User: What surface does this 67-residue minibinder cover on its target, a bacterial coenzyme Q-binding protein COQ10 START domain-containing protein?

Target sequence: MKDHESQHWDDPLPGFRWPTAVTHRMATPSERVWEVISTPGNLEQFHPFCSKNPVNNWPGEDSRDEVHYLNGWILERRFCNWIEGAGYDLQIAENGGKSSFVSWRVAPETSDSSILRIAIYPYVLQDIPSVVRWIPHLLRVHPMLKKYLVSVLRGFEWFVIRGEKVPRNQFGRHPWFSE

Starting binder: SRPRRRARRRLRRARNGVEAEAALLYLEYMDDDDLSDEQVDRILDGAVLFVRWLRANGMTVDEFFRR

Predicted structure:
């Protein structure tokens, strides 16, 4: 899958580098995509690795929620850069852990279709010297995050087309999030 | 595949544990059969540097990806 990590879709906070991003075309207007991702608890509807998505504060730039993964992990999402109708950025971390940066963007394509992009800037690559960093990214981090994002975006497509919650692990299990 | 045969050759010719581990790391995780010989060598050379960095920091590959 070819995704454009260098496109001008997102502006990560300083210190976040080496993103994995996936873009997916949705057969629904961008307004519907925004409606879904701006609804509290939305991950429970379309995220194939999410068991629960409790909300602590919503909506807007100060939003906070949690992602409870199928393997029992709980990560907190701390939102920033909320762009009404177009997307938002967030930091995601275990309690007391290092943060990864995540960017969600929505753009119209036609009146009946749209583009949804998710980019993750993983914390695991933050402490590595630049000359070395590209190796773990290439060998493991990028492929694993890409597999994850593809499943999430396919879950989103499932949800907007069918109107039903995506089944758990619908597009395969993931070693980091459901096992 | 040609990239995997090249990595296996690097493993056979490894002079130390770092070079052997780097080749094994490539063979475990690389899934791109369209790489040129030069790209494979660059990845393997980078993998040597990564393994050296891991060992200098008292860390295994598995520990790195679990942190």
């Amino acid at each position: 899958m070819k995704d454009h990590e260098s496109q001008h879709w997102d502006d990560p906070l300083p210190g976040f580098r080496w993103p994995t991003a996936v873009t997916h075309r949705m057969a629904t207007p961008s307004e519907r995509v925004w409606e879904v991702i701006s609804t509290p608890g939305n991950l429970e509807q379309f995220h194939p690795f999410c068991s629960k998505n409790p909300v602590n504060n919503w909506p807007g730039e100060d939003s906070r929620d949690e992602v409870h993964y199928l393997n029992g992990w709980i990560l907190e999402r701390r939102f920033c850069n909320w762009i009404e109708g177009a997307g938002y950025d967030l930091q995601i971390a275990e309690n007391g852990g290092k943060s990864s940066f995540v960017s969600w963007r929505v753009a119209p394509e036609t009146s009946d279709s749209s583009i949804l992009r998710i980019a993750i800037y993983p914390y695991v690559l933050q402490d590595i010297p630049s000359v070395v960093r590209w190796i773990p990214h290439l060998l493991r981090v990028h492929p694993m995050l890409k597999k994850y994002l593809v499943s999430v975006l396919r879950g989103f497509e499932w949800f907007v087309i069918r109107g039903e919650k995506v089944p758990r692990n619908q597009f395969g299990r993931h070693p980091w999030f459901s096992e | 595949s040609r990239p995997r045969r090249r990595a296996r050759r690097r493993l056979r010719r490894a002079r130390n544990g770092v070079e052997a581990e780097a080749a094994l790391l490539y063979l475990e995780y690389m899934d791109d059969d369209d790489l040129s010989d030069e790209q494979v060598d660059r990845i393997l050379d980078g993998a040597v540097l990564f393994v050296r960095w891991l060992r200098a920091n008292g860390m295994t590959v598995d520990e790195f990806f679990r942190r």

Model: It covers a largely hydrophobic stretch of helix and loop, from about V124 to V141 of the target. Positions up to 67 here are the binder's, and all higher numbers are the target's. Every structure and every effect on binding is computed, not measured.

User: Characterise the effect of A47S/F64V on binding.

Model: Favourable: predicted binding improves. In helix 3, A47 only grazes the target's I135, while S47 grazes both I135 and L139. In helix 4, the smaller V64 gives up the phenylalanine's contact with V124 but keeps I128 and P136.

Nearby, binder F65 trades V141 for L139 and gains a backbone hydrogen bond to R140, and R66 settles against W73. L25 loosens from L139, and R67 loses a hydrogen bond to Y123. The binder's tail may sit better with less bulk at 64, but neither mutation can be credited alone. Both carry forward in the best design so far.

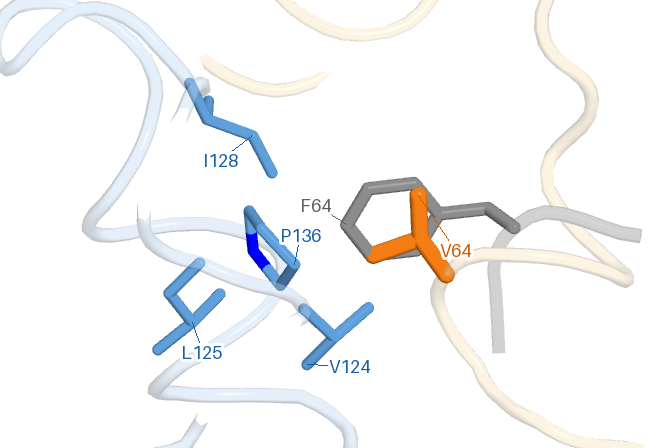
F64V beside target V124, L125, I128 and P136, with the old side chain gray, the new one orange and target residues blue. Only one of the repeated predictions is pictured each time, with dashes for its possible hydrogen bonds; the text follows the consensus of the predictions, so the two can differ.

User: I43T: good idea or bad idea for binding?

Model: Bad idea; predicted binding drops. I43, in helix 3, rests against the target's W134 and L138, whereas threonine only brushes those two and I135. Binder V64 also loses its packing on I128 and P136. A shorter, more polar side chain probably covers this greasy patch less well, so I43 stays.

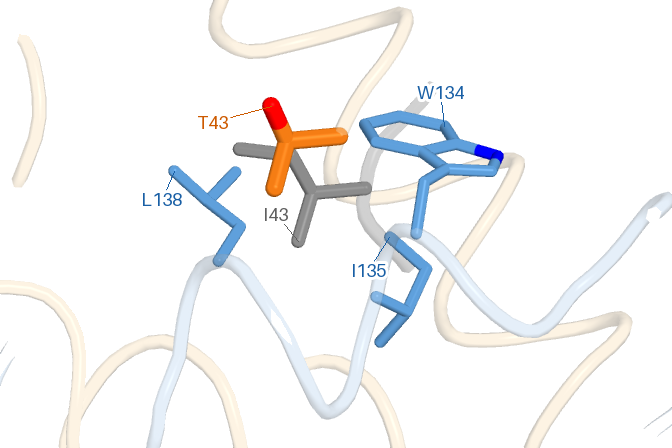
I43T with target W134, I135 and L138.

User: Label S47V as gain, loss or neutral.

Model: A predicted loss. Valine presses on the target's I135, which serine barely reaches. However, the tail loses both the F65 hydrogen bond to R140 and the R66 contact with W73. Extra bulk at 47 may shift the binder enough to cost more than the new contact offers. Serine is kept.

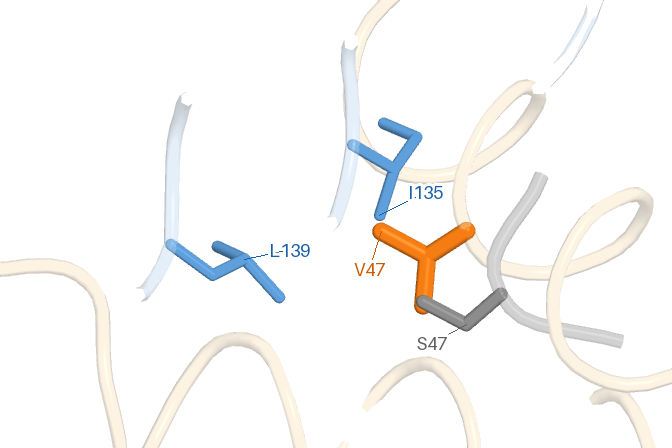
S47V with target I135 and L139.

User: True or false: relative to the best design so far, Y29F/S47H favors binding.

Model: False; it is predicted to disfavor binding strongly. Y29, in helix 2, normally lies against the target's L139 and R140, and S47 sits lightly by I135 and L139. The candidate removes a hydroxyl from one and puts a ring on the other. It has no reliable modelled pose, so there are no new contacts to interpret, and both mutations are dropped.

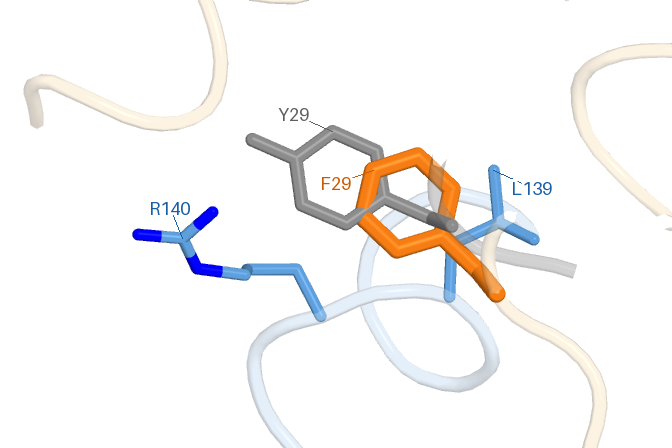
Y29F with target L139 and R140.

User: In your view, is I43M/E63L a gain or a loss?

Model: Seemingly a large loss, going by the prediction. Methionine still meets the target's W134 and L138, as isoleucine does. E63, in helix 4, just skims V124, and leucine there finds no stable partner. Binder F50 picks up I128, but R42 slips off W134 and R66 loses its backbone hydrogen bond to W176. These modest changes do not readily explain so large a drop. Neither mutation is kept.

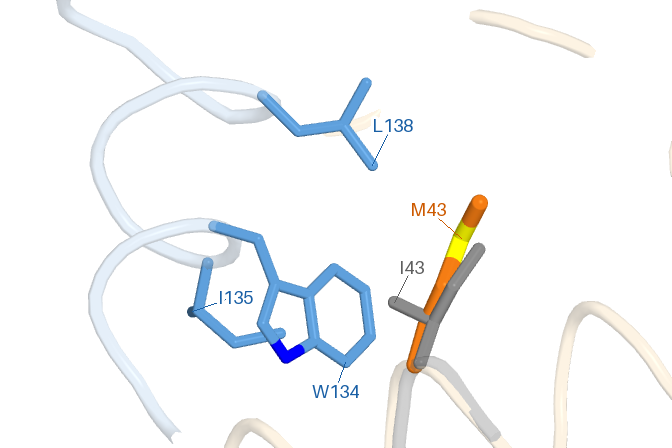
I43M with target W134, I135 and L138.

User: Does R66E impair binding?

Model: Yes, predicted binding is impaired. R66, in the terminal loop, lies against the target's W73 and W176 and makes a backbone hydrogen bond to W176. Glutamate exchanges all that for a salt bridge with R140. Arginine's long chain and flat, positive tip suit tryptophan rings, and an ion pair apparently does not make up for them. R66 stays.

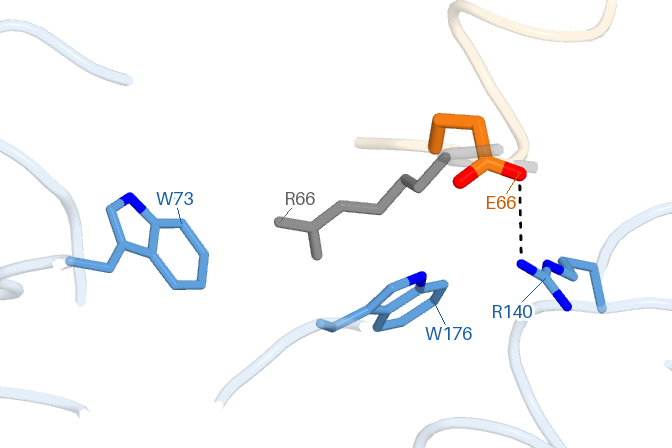
R66E with target W73, R140 and W176.

User: How would you characterise the effect of L25Y/F50I?

Model: Very unfavourable: predicted binding suffers badly, and no dependable pose emerges. In the best design so far, L25 of helix 2 barely reaches the target's L139, while F50 of helix 3 spans V132, I135 and P136. Losing that central ring is a plausible cause, though the larger tyrosine at 25 could also contribute. The pair is discarded.

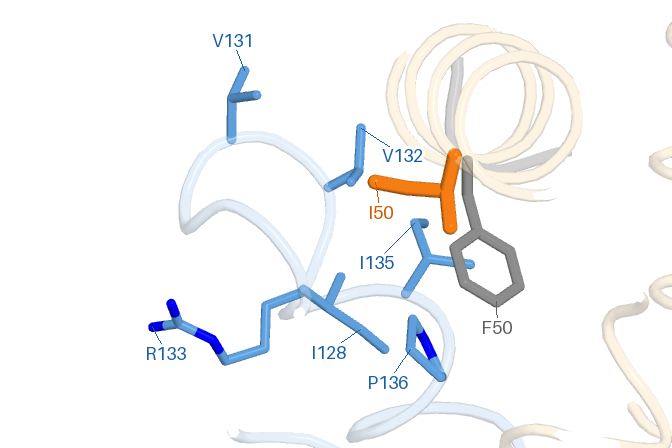
F50I, laid onto the earlier design's pose, with target I128, V132, I135 and P136 among the residues drawn.

User: Is I43L/R66Y a good idea or a bad one?

Model: Bad idea; predicted binding falls sharply. Leucine keeps isoleucine's contacts with the target's W134 and L138. Tyrosine at 66 only grazes R140 and W176, without arginine's hold on the two tryptophans, and binder F65 loses its hydrogen bond to R140. The weakened tail fits the R66E result, but a cost from leucine's different shape cannot be excluded. Neither carries forward.

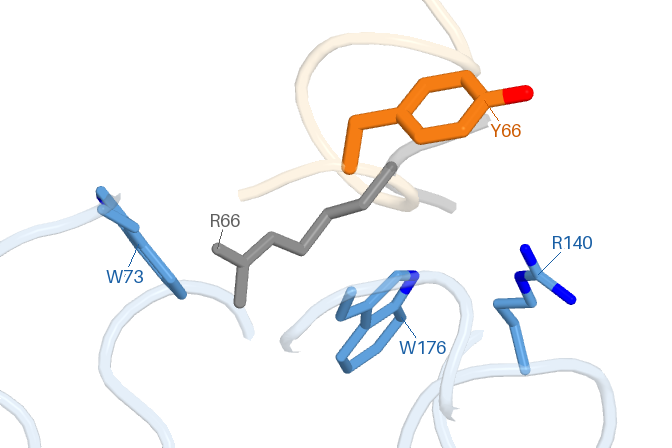
R66Y with target W73, R140 and W176.

User: Gain, loss or neutral for F50Y/V64K?

Model: A loss, as modelled. Tyrosine preserves the contacts of F50 with the target's V132, I135 and P136. Lysine abandons valine's place against I128 and P136 and merely brushes D127, while binder R66 comes away from both tryptophans. A charged residue at a hydrophobic contact looks the likelier culprit, although the added hydroxyl is not tested separately. F50 and V64 stay.

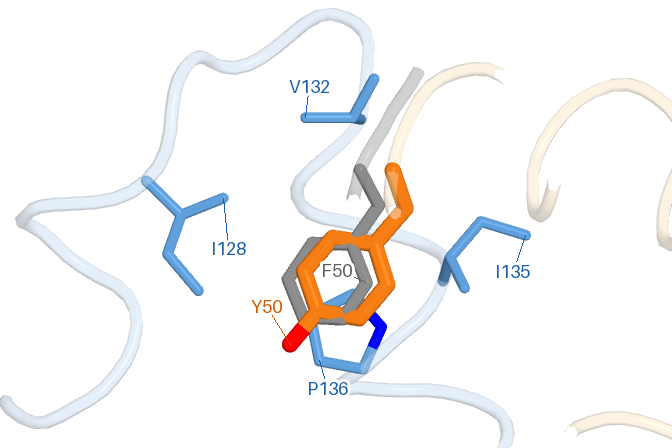
F50Y with target I128, V132, I135 and P136.

User: True or false: L49K/F65Y favors binding over the best design so far.

Model: False; it is expected to disfavor binding. Position 49, in helix 3, touches the target's V132 only lightly as either residue. F65 lies against P136, L139 and R140. Tyrosine keeps P136 and R140, swaps L139 for L125 and V141, and hydrogen-bonds to the backbone of P136, while the backbone bond to R140 disappears.

Binder R66 also loses W73 and its hydrogen bond to W176. The new ring position may unsettle the tail, though lysine could share the blame. Both are set aside.

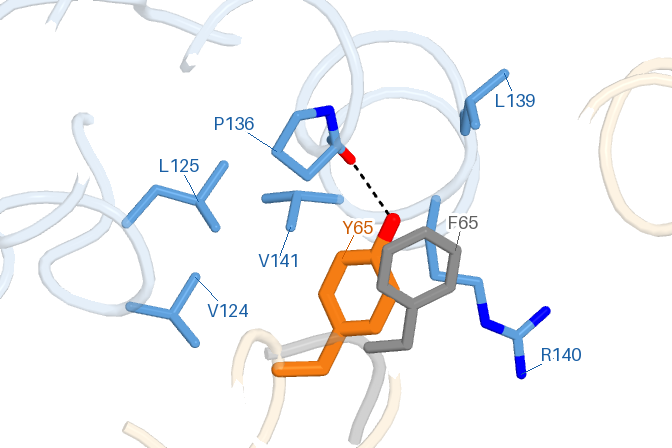
F65Y with target V124, L125, P136, L139, R140 and V141.

User: Would you call E63D a gain or a loss?

Model: Seemingly a gain in predicted binding. Glutamate barely reaches the target's V124, and aspartate, shorter but equally charged, has no lasting target contact. The contacts do not explain the improvement. Binder R42 even loses its packing on W134, which suggests that contact is dispensable. D63 joins S47 and V64 in the best design so far.

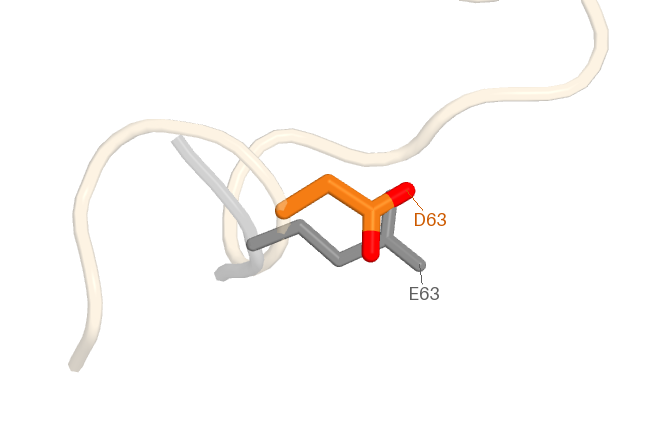
E63D, with no target residue close enough to be drawn.

User: Is binding impaired by Y29F/S47L?

Model: Yes, severely, according to the prediction. Phenylalanine retains tyrosine's contacts with the target's L139 and R140, and leucine leans on I135 where serine only skims it. In the tail, F65 loses its hydrogen bond to R140, and R66 loses W73 and its bond to W176. This resembles S47V and again suggests crowding at 47, but Y29F is never tested alone, so its share is unknown. Neither is kept.

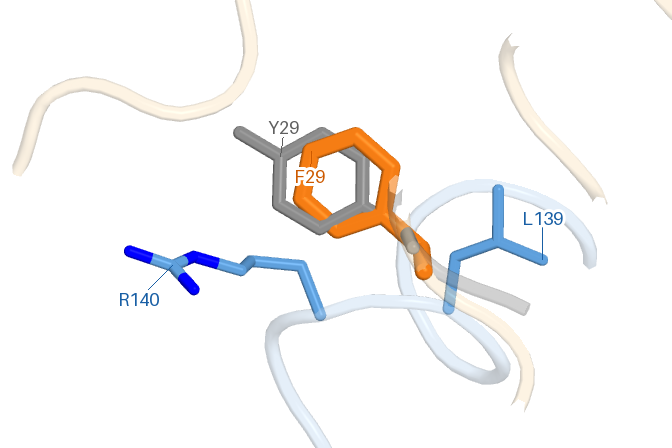
Y29F with target L139 and R140.

User: Characterise what F50V does to binding.

Model: It is very unfavourable: predicted binding suffers greatly, and the binder has no trustworthy pose. This mutation alone removes the ring covering the target's V132, I135 and P136. Valine is hydrophobic but probably too short to bridge them. That fits the isoleucine candidate, which also loses its pose, and the tyrosine candidate, which keeps those contacts. F50 stays.

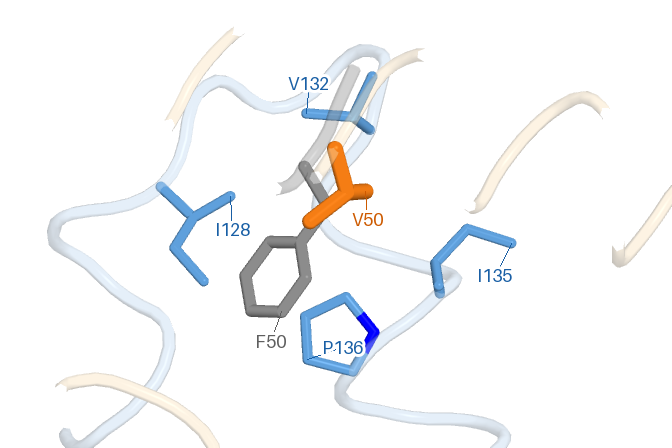
F50V with target I128, V132, I135 and P136.

User: R42M/S47M: good idea or bad?

Model: Bad idea; predicted binding drops steeply. Both helix 3 residues begin with only glancing contacts, R42 with the target's W134 and S47 with I135 and L139. With two methionines, the complex cannot be modelled with confidence. Bulk at 47 is again a suspect, although removing the charge at 42 may matter too. The pair is dropped.

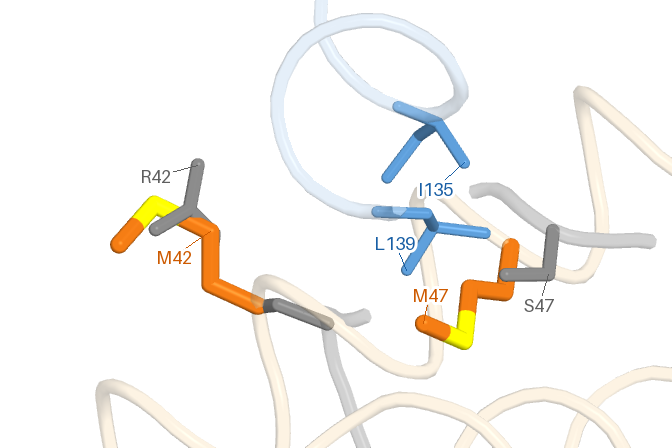
R42M/S47M with target I135 and L139.

User: Label G46E as gain, loss or neutral.

Model: A large predicted loss. G46, in helix 3, barely contacts the target's W134 and I135. Glutamate presses against both, while binder R66 loses its packing on W73 and W176. Glycine probably lets the helix approach closely, whereas glutamate wedges bulk and charge against a nonpolar surface. G46 stays.

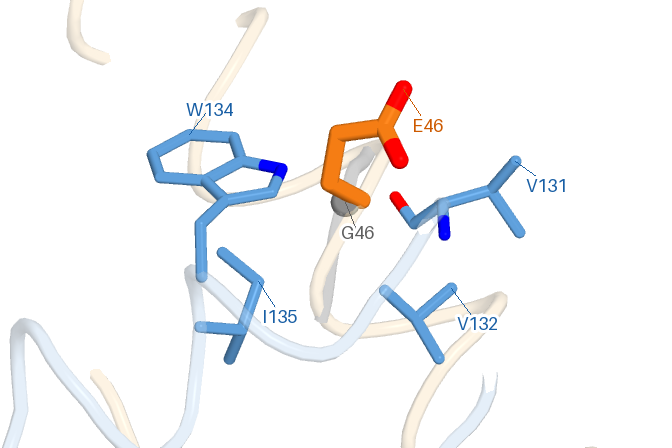
G46E with target V131, V132, W134 and I135.

User: Which design is best overall, and what does this target want from a binder?

Model: The best is A47S/E63D/F64V, with a confidently modelled interface and better predicted binding than the start.

Final binder: SRPRRRARRRLRRARNGVEAEAALLYLEYMDDDDLSDEQVDRILDGSVLFVRWLRANGMTVDDVFRR

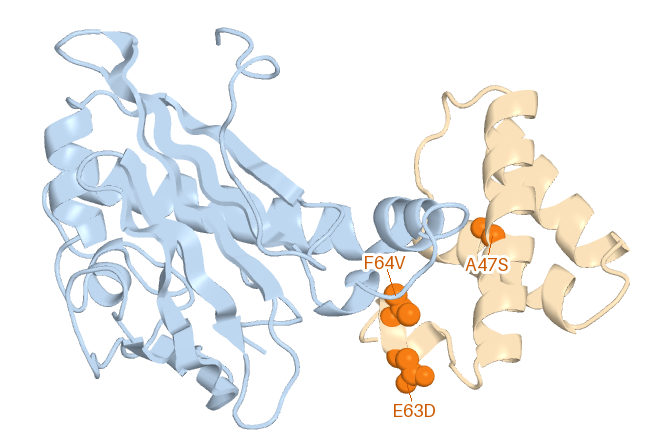
The whole final complex, with the target pale blue, the binder pale orange and side chains that differ from the start as orange spheres.

The predictions favor broad hydrophobic coverage. On helix 3, that means an aromatic F50 over the target's V132, I135 and P136, and isoleucine at 43 against W134 and L138. Binder Y29 and M30 cover the region from L138 to R140, L49 meets V132, and W53 covers I128 and P129, though none of these four is tested alone.

Toward the tail, they favor a compact, nonpolar V64 against I128 and P136, F65 against P136, L139 and R140, and arginine at 66 for W73 and W176. Aspartate is preferred at 63, for reasons the contacts leave open.

They argue against shrinking F50, making 43 polar, replacing R66, or enlarging the small residues at 46 and 47. Added contacts at those two positions repeatedly come with lost contacts in the tail and weaker predicted binding.